# An antibody interface on ribosomal protein bL25

Our surface today lies on the large ribosomal subunit protein bL25 (rplY) from Marinomonas sp. It runs from a group of strands, across a short helix, and into a loop rich in charged and polar side chains. An antibody Fv was modelled over this patch.

Target sequence: MSLSINAVARTQEGKGASRRLRNEGLVPAVIYGGETAPVSISFKDNELLKAVGTPGFLTGLVEVTVEGKTEQVLVKALQRHPSTGAVMHMDLQRAQADKAITTRVPLSFINAAQSEGVSKQGGRLTVESKLAEVRCLPANLPEVLTVDVIKGQLDQIFHLSDVILPEGVELVSLLKGEDHDQPIARIGKSKR

Starting Fv: VH: QVQLVQSGAEVKKPGASVKLSCKASGYTFTDYYINWVRQAPGKGLEWIARINPNSGGTYYNEKFKGRATLTADKSTSTAYMQLSSLRSEDTAVYFCARDTYYYDSSGWSEYFDYWGQGTTVTVSS VL: DIVMTQSPSSLSASVGDRVTITCKASQDISSYVAWYQQKPGKAPKALIYDASSLQSGVPDRFTGSGSGTDFTLTISSLQPEDFADYFCQQSYSTPYTFGGGTKVEIK

Folding the sequences together gives this model.
């Protein structure tokens, strides 16, 4: 099941036009990237609010339909009103099937309770990173990446290199070398 | 204040080696990577390699792997680059640069915030 | 290797002009772009990091924008001290690579 949302093309742009759209219950957005010119669009506020609350919308591929034409995109930027949290603007990048994309994917740490570090050594898993940035073709984009900590010991630090990678998926930080293999979680002593 | 002070100009013949130094001050030397970048006359910038002064770990541009060797001396806060088998196309100004890298739950960032004054290396017969 | 294609290679402008320099990456590099200024005989100086963040001590007439493959450095009102070479740099993956540079000259 793919995530989808309808949008309306717009021809008016700029701060004044964006403010008027928001006053009418619309959220301005731009679709850019690929070999096609950027397209200014808007979403209905209530439909966008529901979509943003849906798991995978902000981190995965989304189908956006504009005047009957559907594009696959990634949410690349989202601006919120600082006091209300309302979405003010969105930037969407076109995903082309033959071009690698860069985006953030959720991390899932499994089997912590069964590890010796937690079950026998008085440790607790502390997650330091909830997302990892990946490079892959759109068809290979995972919904989640798994870190299996079953063999974790007390005081063990897990790094990006401990992430289980599906075929065709690379961690962007590691494209810079082993000294960018950052910690993402640790098993440390519980505090009383 | 952060400073990176590099060694003086060098004139070398093809086939020789050169060892350049970069002395850091005004910050904790082992907290930041040091990168080496060169610029041939009238040309753009070319990244050579970086070193983690804390661990001694290095990463090289493949173009220079086997010819460039980076080291660091924690006791003197000095990074070194040795370039061997010099050719005329190695004539350039060589810069060291401090790498501002961080990674946290909101993202990561990396760029070169402070640069040394540069060392001119001339390779001629 | 990621190619950073910078344009124009040179431009002539007057004090007070708005100047725009662009870099195009050969692949998606997210926002991992920095911009540097280099005056003759001097080392580069950082202006912008993470595509749009202003380095401390740099005047706010310098602005950076872009994400993915297309990046822009804008000088809103050119000052006499802004005549220099400008370079973009990607820090997405090694080897780190720079744009070919843009020489900004006084008209």
């Amino acid at each position: 099941m793919s995530l989808s949302i309808n949008a309306v093309a717009r021809t008016q742009e700029g701060k004044g036009a964006s403010r008027r759209l928001r006053n009418e219950g619309l959220v301005p957005a731009v679709i850019y990237g690929g070999e096609t010119a950027p397209v200014s669009i808007s979403f209905k506020d209530n439909e966008l609010l529901k979509a943003v609350g849906t798991p995978g919308f902000l981190t995965g591929l989304v189908e956006v339909t504009v005047e009957g034409k559907t594009e696959q995109v990634l949410v690349k930027a989202l601006q919120r009103h600082p006091s209300t949290g309302a979405v003010m603007h969105m930037d969407l990048q076109r995903a082309q099937a033959d071009k690698a994309i860069t985006t953030r994917v959720p991390l899932s740490f499994i089997n912590a309770a069964q590890s010796e570090g937690v079950s026998k050594q008085g440790g607790r898993l502390t997650v330091e990173s909830k997302l990892a940035e990946v490079r892959c073709l759109p068809a290979n984009l995972p919904e989640v990446l798994t870190v299996d900590v079953i063999k974790g010991q007390l005081d063990q630090i897990f790094h990006l290199s401990d992430v289980i990678l599906p075929e065709g998926v690379e961690l962007v930080s590691l494209l810079k070398g082993e000294d960018h293999d950052q910690p993402i979680a640790r098993i440390g002593k519980s505090k009383r | 204040q952060v400073q990176l002070v590099q060694s003086g100009a060098e004139v070398k013949k093809p086939g020789a080696s050169v060892k350049l130094s970069c002395k850091a001050s005004g910050y904790t030397f082992t907290d930041y990577y040091i990168n080496w970048v060169r610029q041939a006359p009238g040309k753009g910038l070319e990244w050579i390699a970086r070193i983690n002064p804390n661990s001694g770990g290095t990463y090289y541009n493949e173009k220079f792997k086997g010819r460039a060797t980076l080291t660091a001396d924690k006791s003197t806060s000095t990074a070194y680059m040795q370039l061997s088998s010099l050719r005329s196309e190695d004539t350039a100004v060589y810069f060291c640069a401090r790498d501002t890298y961080y990674y946290d739950s909101s993202g990561w960032s990396e760029y070169f915030d402070y640069w040394g004054q540069g060392t001119t290396v001339t390779v001629s017969s | 290797d990621i190619v950073m294609t910078q344009s124009p290679s040179s431009l002539s402008a007057s004090v007070g002009d708005r100047v725009t320099i662009t870099c195009k990456a050969s692949q998606d590099i997210s926002s991992y772009v920095a911009w540097y200024q280099q005056k003759p005989g001097k080392a580069p100086k950082a202006l912008i990091y993470d595509a749009s963040s202003l380095q401390s001590g740099v005047p706010d007439r310098f602005t950076g924008s872009g994400s993915g493959t297309d990046f822009t450095l804008t000088i809103s009102s050119l000052q006499p001290e802004d005549f220099a070479d400008y370079f973009c740099q990607q820090s997405y993956s090694t080897p780190y690579t720079f744009g070919g540079g843009t020489k900004v000259e006084i008209k």

All structures and outcomes here came from computer prediction, and none was measured in an assay. HC and LC mark the antibody's heavy and light chains, each numbered sequentially. Every candidate was built on the best design so far, the incumbent, and compared with it.

At the start, the LC covered the strands and helix, with LC Tyr92 lying against target Thr102, Arg135, Val172 and Leu175. The HC covered the loop, where HC Arg50 formed a salt bridge with target Asp179.

## The CDR3 loops across the helix and its neighbours

We begin with HC Y101N+S106E and LC S93Q+T94F. This candidate's predicted grip on the target loosened greatly. HC Tyr101 had rested against target His180 and hydrogen-bonded to Gln182, while LC Ser93 and Thr94 had held target Leu175. Afterwards, the antibody could not be placed reliably. Losing an aromatic ring or crowding the helix might have been responsible, but four simultaneous replacements left the cause open.

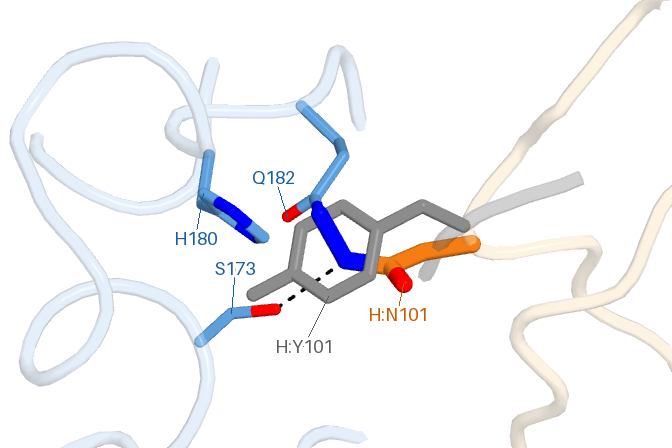
HC Y101N near target Ser173, His180 and Gln182, with the old binder laid onto the new pose, the old side chain gray, the new one orange and target residues blue. Here and below, any dashes link polar atoms that lie close in one sampled model; the description keeps to bonds found in a majority of the models.

Next came HC W108H+E110Q with LC D28L+Y92G, computationally classified as strongly affinity-reducing. LC Asp28 had hydrogen-bonded to target Gln93 and Thr102, and HC Glu110 to target His180. Leucine's side chain cannot make such bonds, and glycine offers nothing in place of the broad ring of LC Tyr92. These were plausible costs, though no trustworthy pose emerged to confirm them.

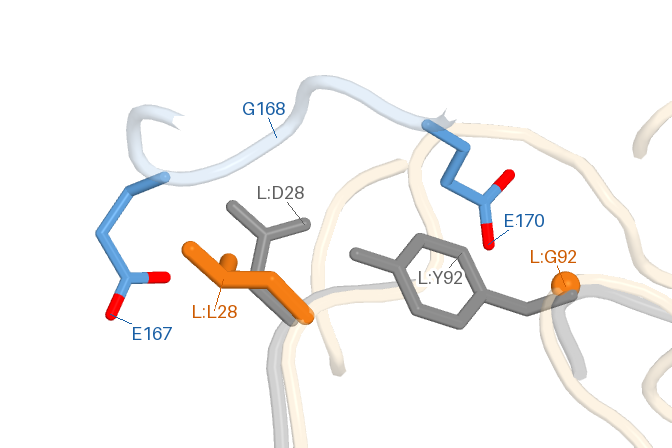
LC Y92G+D28L with target Glu167, Gly168 and Glu170, the old binder overlaid on the new pose.

Once HC W108Y+S109D and LC D50A+S93N+T94L were in the sequence, predicted affinity was higher. LC Asn93 still lay against target Leu175, while LC Leu94 kept contact with target Lys176 but lost threonine's hydrogen bonds to Leu175. HC Tyr108 only grazed the target, and HC position 109 and LC position 50 had no lasting contact before or after.

Elsewhere, the HC Ser105 backbone gained a hydrogen bond to target Gln182, and LC Tyr32 settled against target Val172. Perhaps the loops fitted better overall, but no single replacement could take the credit. All five entered the new incumbent.

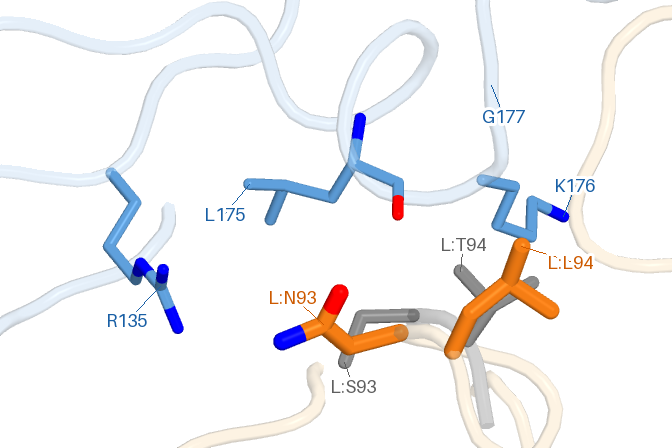
LC T94L+S93N beside target Arg135, Leu175, Lys176 and Gly177.

With LC Y92W+N93S+L94T, the modelled grip weakened sharply. Two replacements simply restored starting residues, which cast suspicion on the tryptophan. LC Tyr92 had fitted between strands and helix while hydrogen-bonding to target Thr102, and a larger ring without a hydroxyl may not have suited that space. This remained an inference, since the new pose was uncertain and the reversions could have contributed.

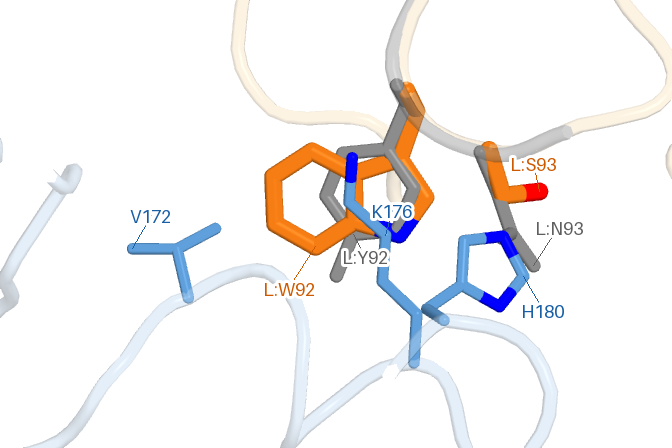
LC Y92W+N93S with target Val172, Lys176 and His180, the old binder overlaid on the new pose.

The combination of HC G57K+Y101W and LC L94T was predicted to be strongly affinity-reducing. In the incumbent, HC Gly57 had no stable partner, HC Tyr101 touched target His180, and LC Leu94 touched target Lys176. The candidate had no dependable placement, so its contacts could not explain the loss.

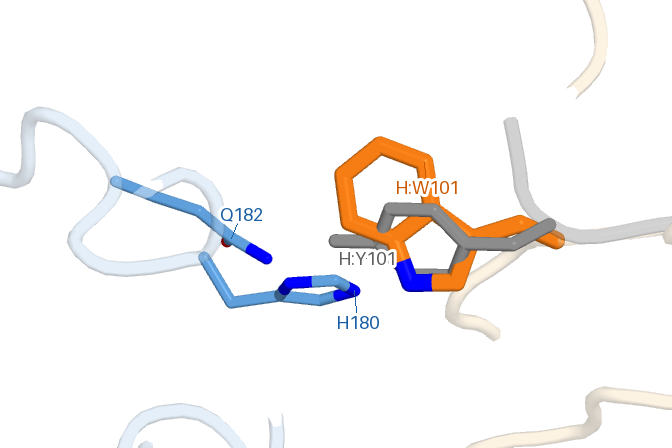
HC Y101W near target His180 and Gln182, the old binder overlaid on the new pose.

## The rim of the interface

With HC D31K+D109P in place, expected affinity was about the same. Neither position engaged the target steadily, before or after. A few contacts disappeared elsewhere, including a salt bridge from HC Glu110 to target Lys176, while LC Ser67 picked up contact with target Tyr32. The incumbent stayed.

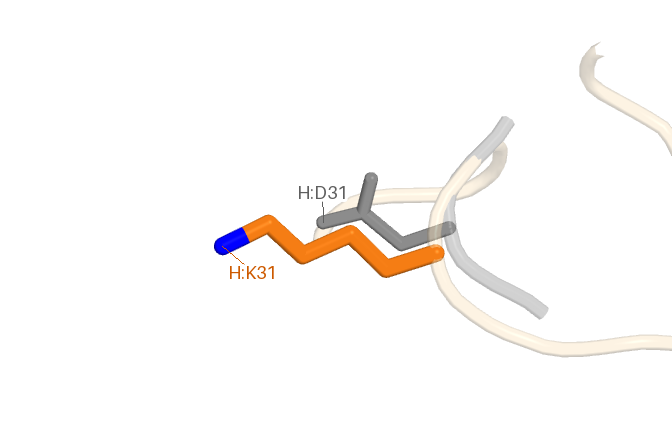
HC D31K, with no target residue close enough to be drawn.

Now consider HC G57K+S105P with LC N93E, whose predicted grip tightened. HC Lys57 formed a salt bridge with target Glu178, where glycine had offered no side chain. LC Glu93 kept asparagine's contact with target Leu175 and added a salt bridge to Arg135. HC Pro105 gave up the backbone bond to target Gln182 and merely brushed Ser129, while LC Leu94 gained a backbone bond with target Leu175.

Pairing two target charges was the likeliest explanation, although neither bridge was tested alone, and G57K had already appeared in a much poorer combination. All three replacements were carried forward.

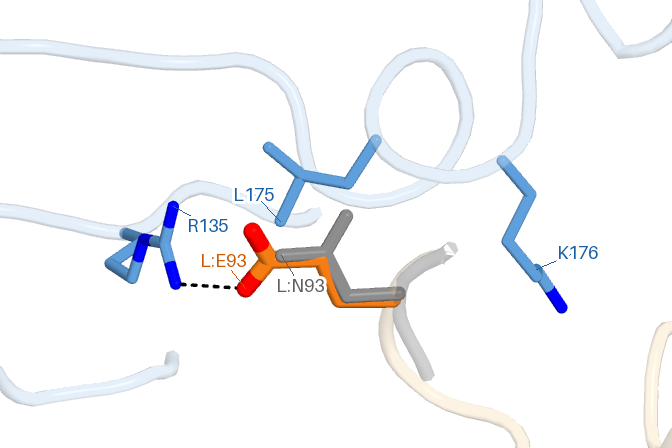
LC N93E beside target Arg135, Leu175 and Lys176.

## The tyrosines of HC CDR3 and LC CDR1

HC Y101W+Y102T was classed as roughly neutral for predicted affinity. HC Trp101 lay against target His180 and Gln182, trading tyrosine's hydrogen bond for packing, and HC position 102 still had no steady partner. HC Tyr108 gained contact with target Glu133, but the bridge from HC Lys57 to target Glu178 was lost. These shifts may have cancelled out, and neither replacement was kept.

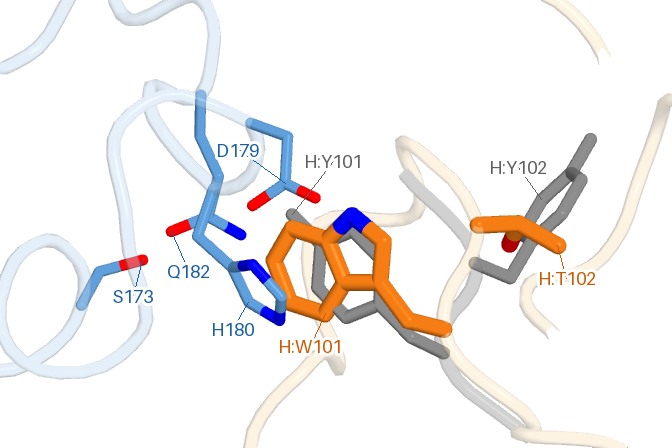
HC Y101W+Y102T near target Ser173, Asp179, His180 and Gln182.

Once LC Y32R was introduced, computed affinity was lower. Tyrosine had hydrogen-bonded to target Glu133 and leaned on both Glu133 and Val172. Arginine made a salt bridge with that glutamate, but lost the packing and brought a positive charge close to target Lys176. Despite some new contacts elsewhere, HC Tyr33 also let go of target Asp179 and His180. Notice that a new salt bridge was not enough here, probably because it cost an aromatic surface and introduced repulsion.

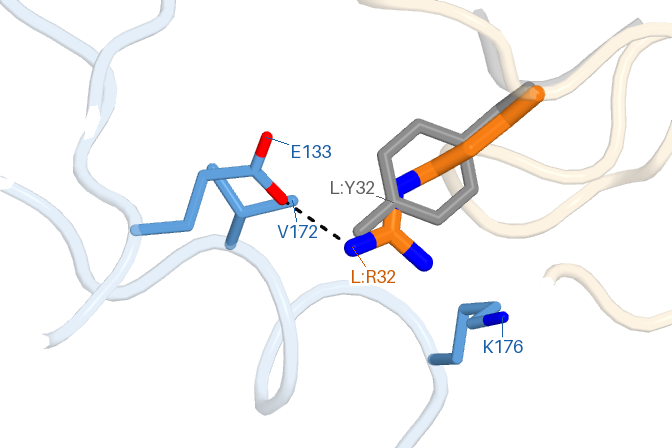
LC Y32R among target Glu133, Val172 and Lys176.

For HC Y101W alone, the modelled grip neither tightened nor loosened appreciably. Tryptophan again covered target His180 and Gln182 without tyrosine's hydrogen bond. HC Tyr103 gained bonds to target His159 and Asp181, while HC Tyr33 lost one to target Asp179. Either ring therefore seemed acceptable, suggesting that tryptophan alone had not caused the earlier large loss. The incumbent kept its tyrosine.

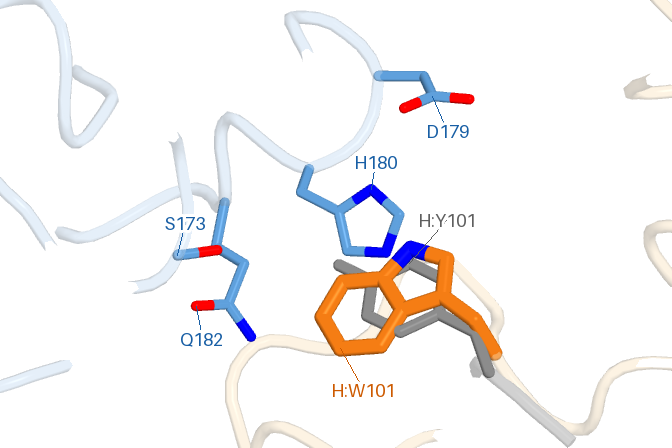
HC Y101W beside target Ser173, Asp179, His180 and Gln182.

## Along the target from Leu175 to Pro183

HC Y102T+D104E with LC L94T came out as about affinity-neutral in the prediction. LC Thr94 retained leucine's contacts and added a hydrogen bond to the target Leu175 backbone. HC Glu104 gained a backbone bond to target Gln182, and HC Tyr103 reached target Asp181 and Pro183, though HC Thr102 found no regular partner. Possibly offsetting the gains, HC Tyr59 lost bonds to target Glu178 and Asp179. The incumbent was retained.

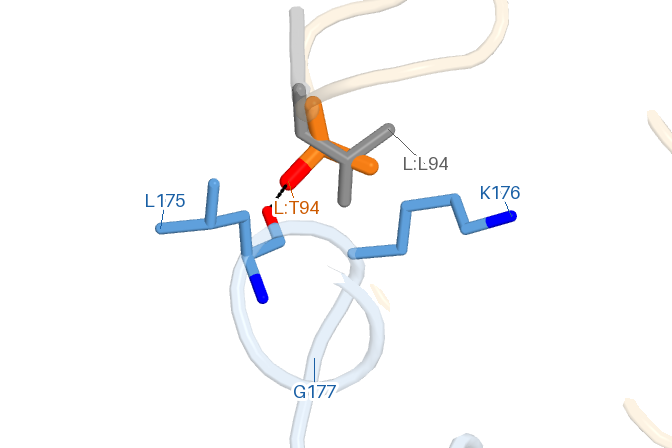
LC L94T beside target Leu175, Lys176 and Gly177.

With HC Y102T+D109P in the sequence, predicted affinity was slightly higher. HC Thr102 just grazed target Gln182, and HC Pro109, like the aspartate before it, made no lasting contact. Their neighbours gained packing: HC Tyr103 against target Pro183, and HC Glu110 against target Lys176. Because proline restricts the backbone, a small change in loop shape was plausible. Each replacement had previously appeared in neutral combinations, so the benefit may have depended on context. This pair was carried forward.

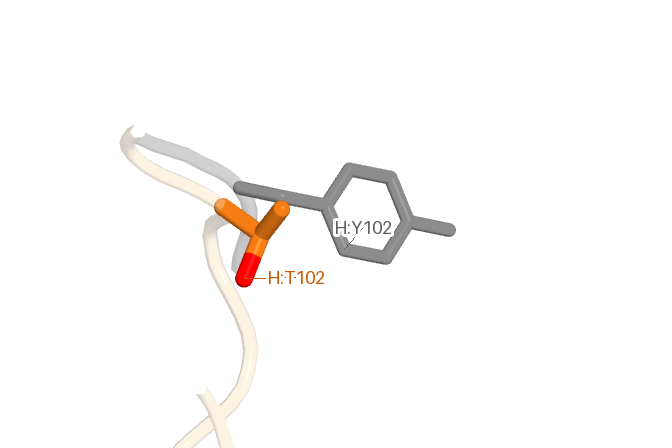
HC Y102T, with no target residue near enough to be shown.

HC E110D left the predicted grip essentially unchanged. The shorter acid preserved the salt bridge to target Lys176 and the hydrogen bond to His180, and added packing against that histidine. HC Tyr101 lost contact with target Gln182. Either acid apparently served, and glutamate stayed.

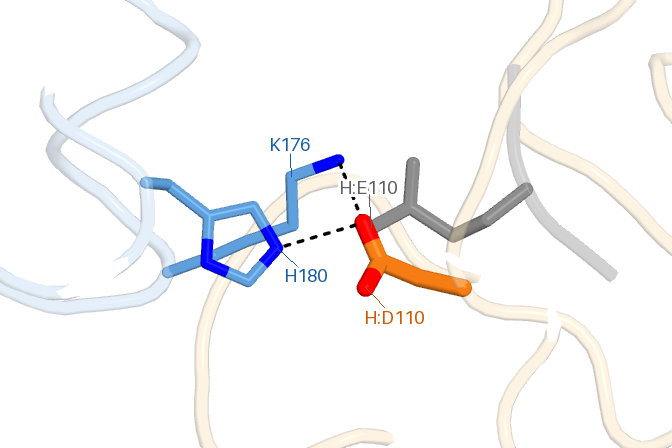
HC E110D beside target Lys176 and His180.

HC D31R+P105S with LC L94T was computed to be slightly affinity-reducing. HC position 31 still lacked a steady partner, and HC Ser105 brushed only target Gln182, where proline had also skimmed Ser129 and Pro183. LC Thr94 added its hydrogen bond to target Leu175, while HC Tyr33 lost packing against target His180. Greater loop flexibility may have mattered, but the contacts did not settle the cause, and the candidate was set aside.

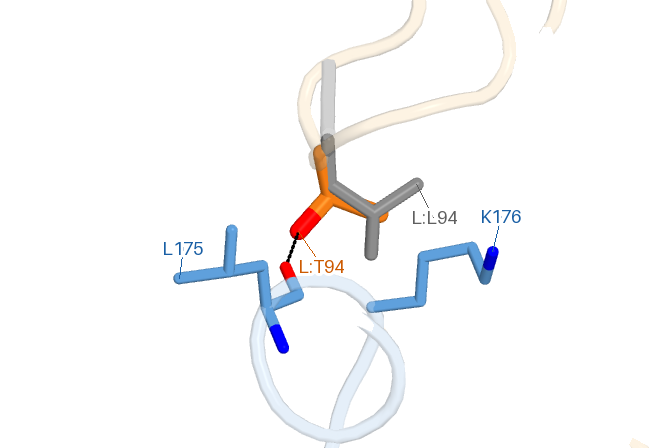
LC L94T next to target Leu175 and Lys176.

## The whole interface

The best design overall was the incumbent established by HC Y102T+D109P. Relative to the start, it carried HC G57K+Y102T+S105P+W108Y+S109P and LC D50A+S93E+T94L. It fared far better than the starting antibody in the predictions, and its interface was modelled with confidence.

Final Fv: VH: QVQLVQSGAEVKKPGASVKLSCKASGYTFTDYYINWVRQAPGKGLEWIARINPNSGKTYYNEKFKGRATLTADKSTSTAYMQLSSLRSEDTAVYFCARDTYTYDPSGYPEYFDYWGQGTTVTVSS VL: DIVMTQSPSSLSASVGDRVTITCKASQDISSYVAWYQQKPGKAPKALIYAASSLQSGVPDRFTGSGSGTDFTLTISSLQPEDFADYFCQQSYELPYTFGGGTKVEIK

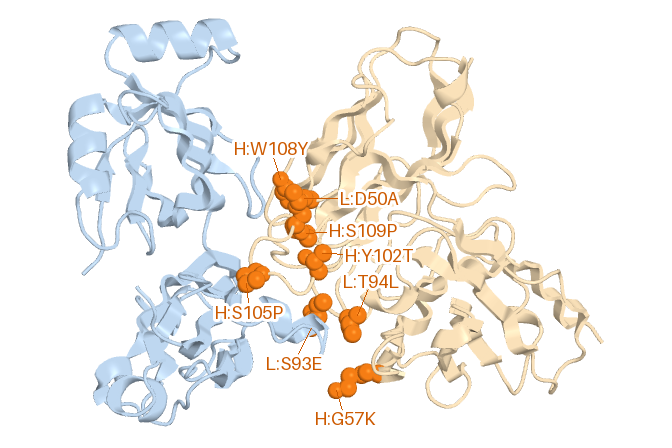
The whole final complex, with the target pale blue, the binder pale orange and side chains that differ from the start as orange spheres.

So what did this target want from a binder? Over the strands and helix, the predictions favored tyrosines at LC positions 32 and 92, which combined packing with hydrogen bonds to target Glu133 and Thr102, supported by LC Asp28. Leucine at LC position 94 lay against target Lys176 and bonded to Leu175 through its backbone. No candidate that restored threonine there came out ahead.

Along the target loop, the favored design kept HC Tyr33, Arg50, Tyr59 and Tyr103, although none was ever varied. HC position 101 accepted tyrosine or tryptophan against target His180, and HC position 110 accepted either acid beside target Lys176. Prolines at HC positions 105 and 109 accompanied gains, perhaps by shaping the CDR.

At the rim, the predictions favored complementary charges, with HC Lys57 facing target Glu178 and LC Glu93 facing target Arg135. They argued against arginine at LC position 32, close to target Lys176, and, with less certainty, against either removing or enlarging the ring of LC Tyr92.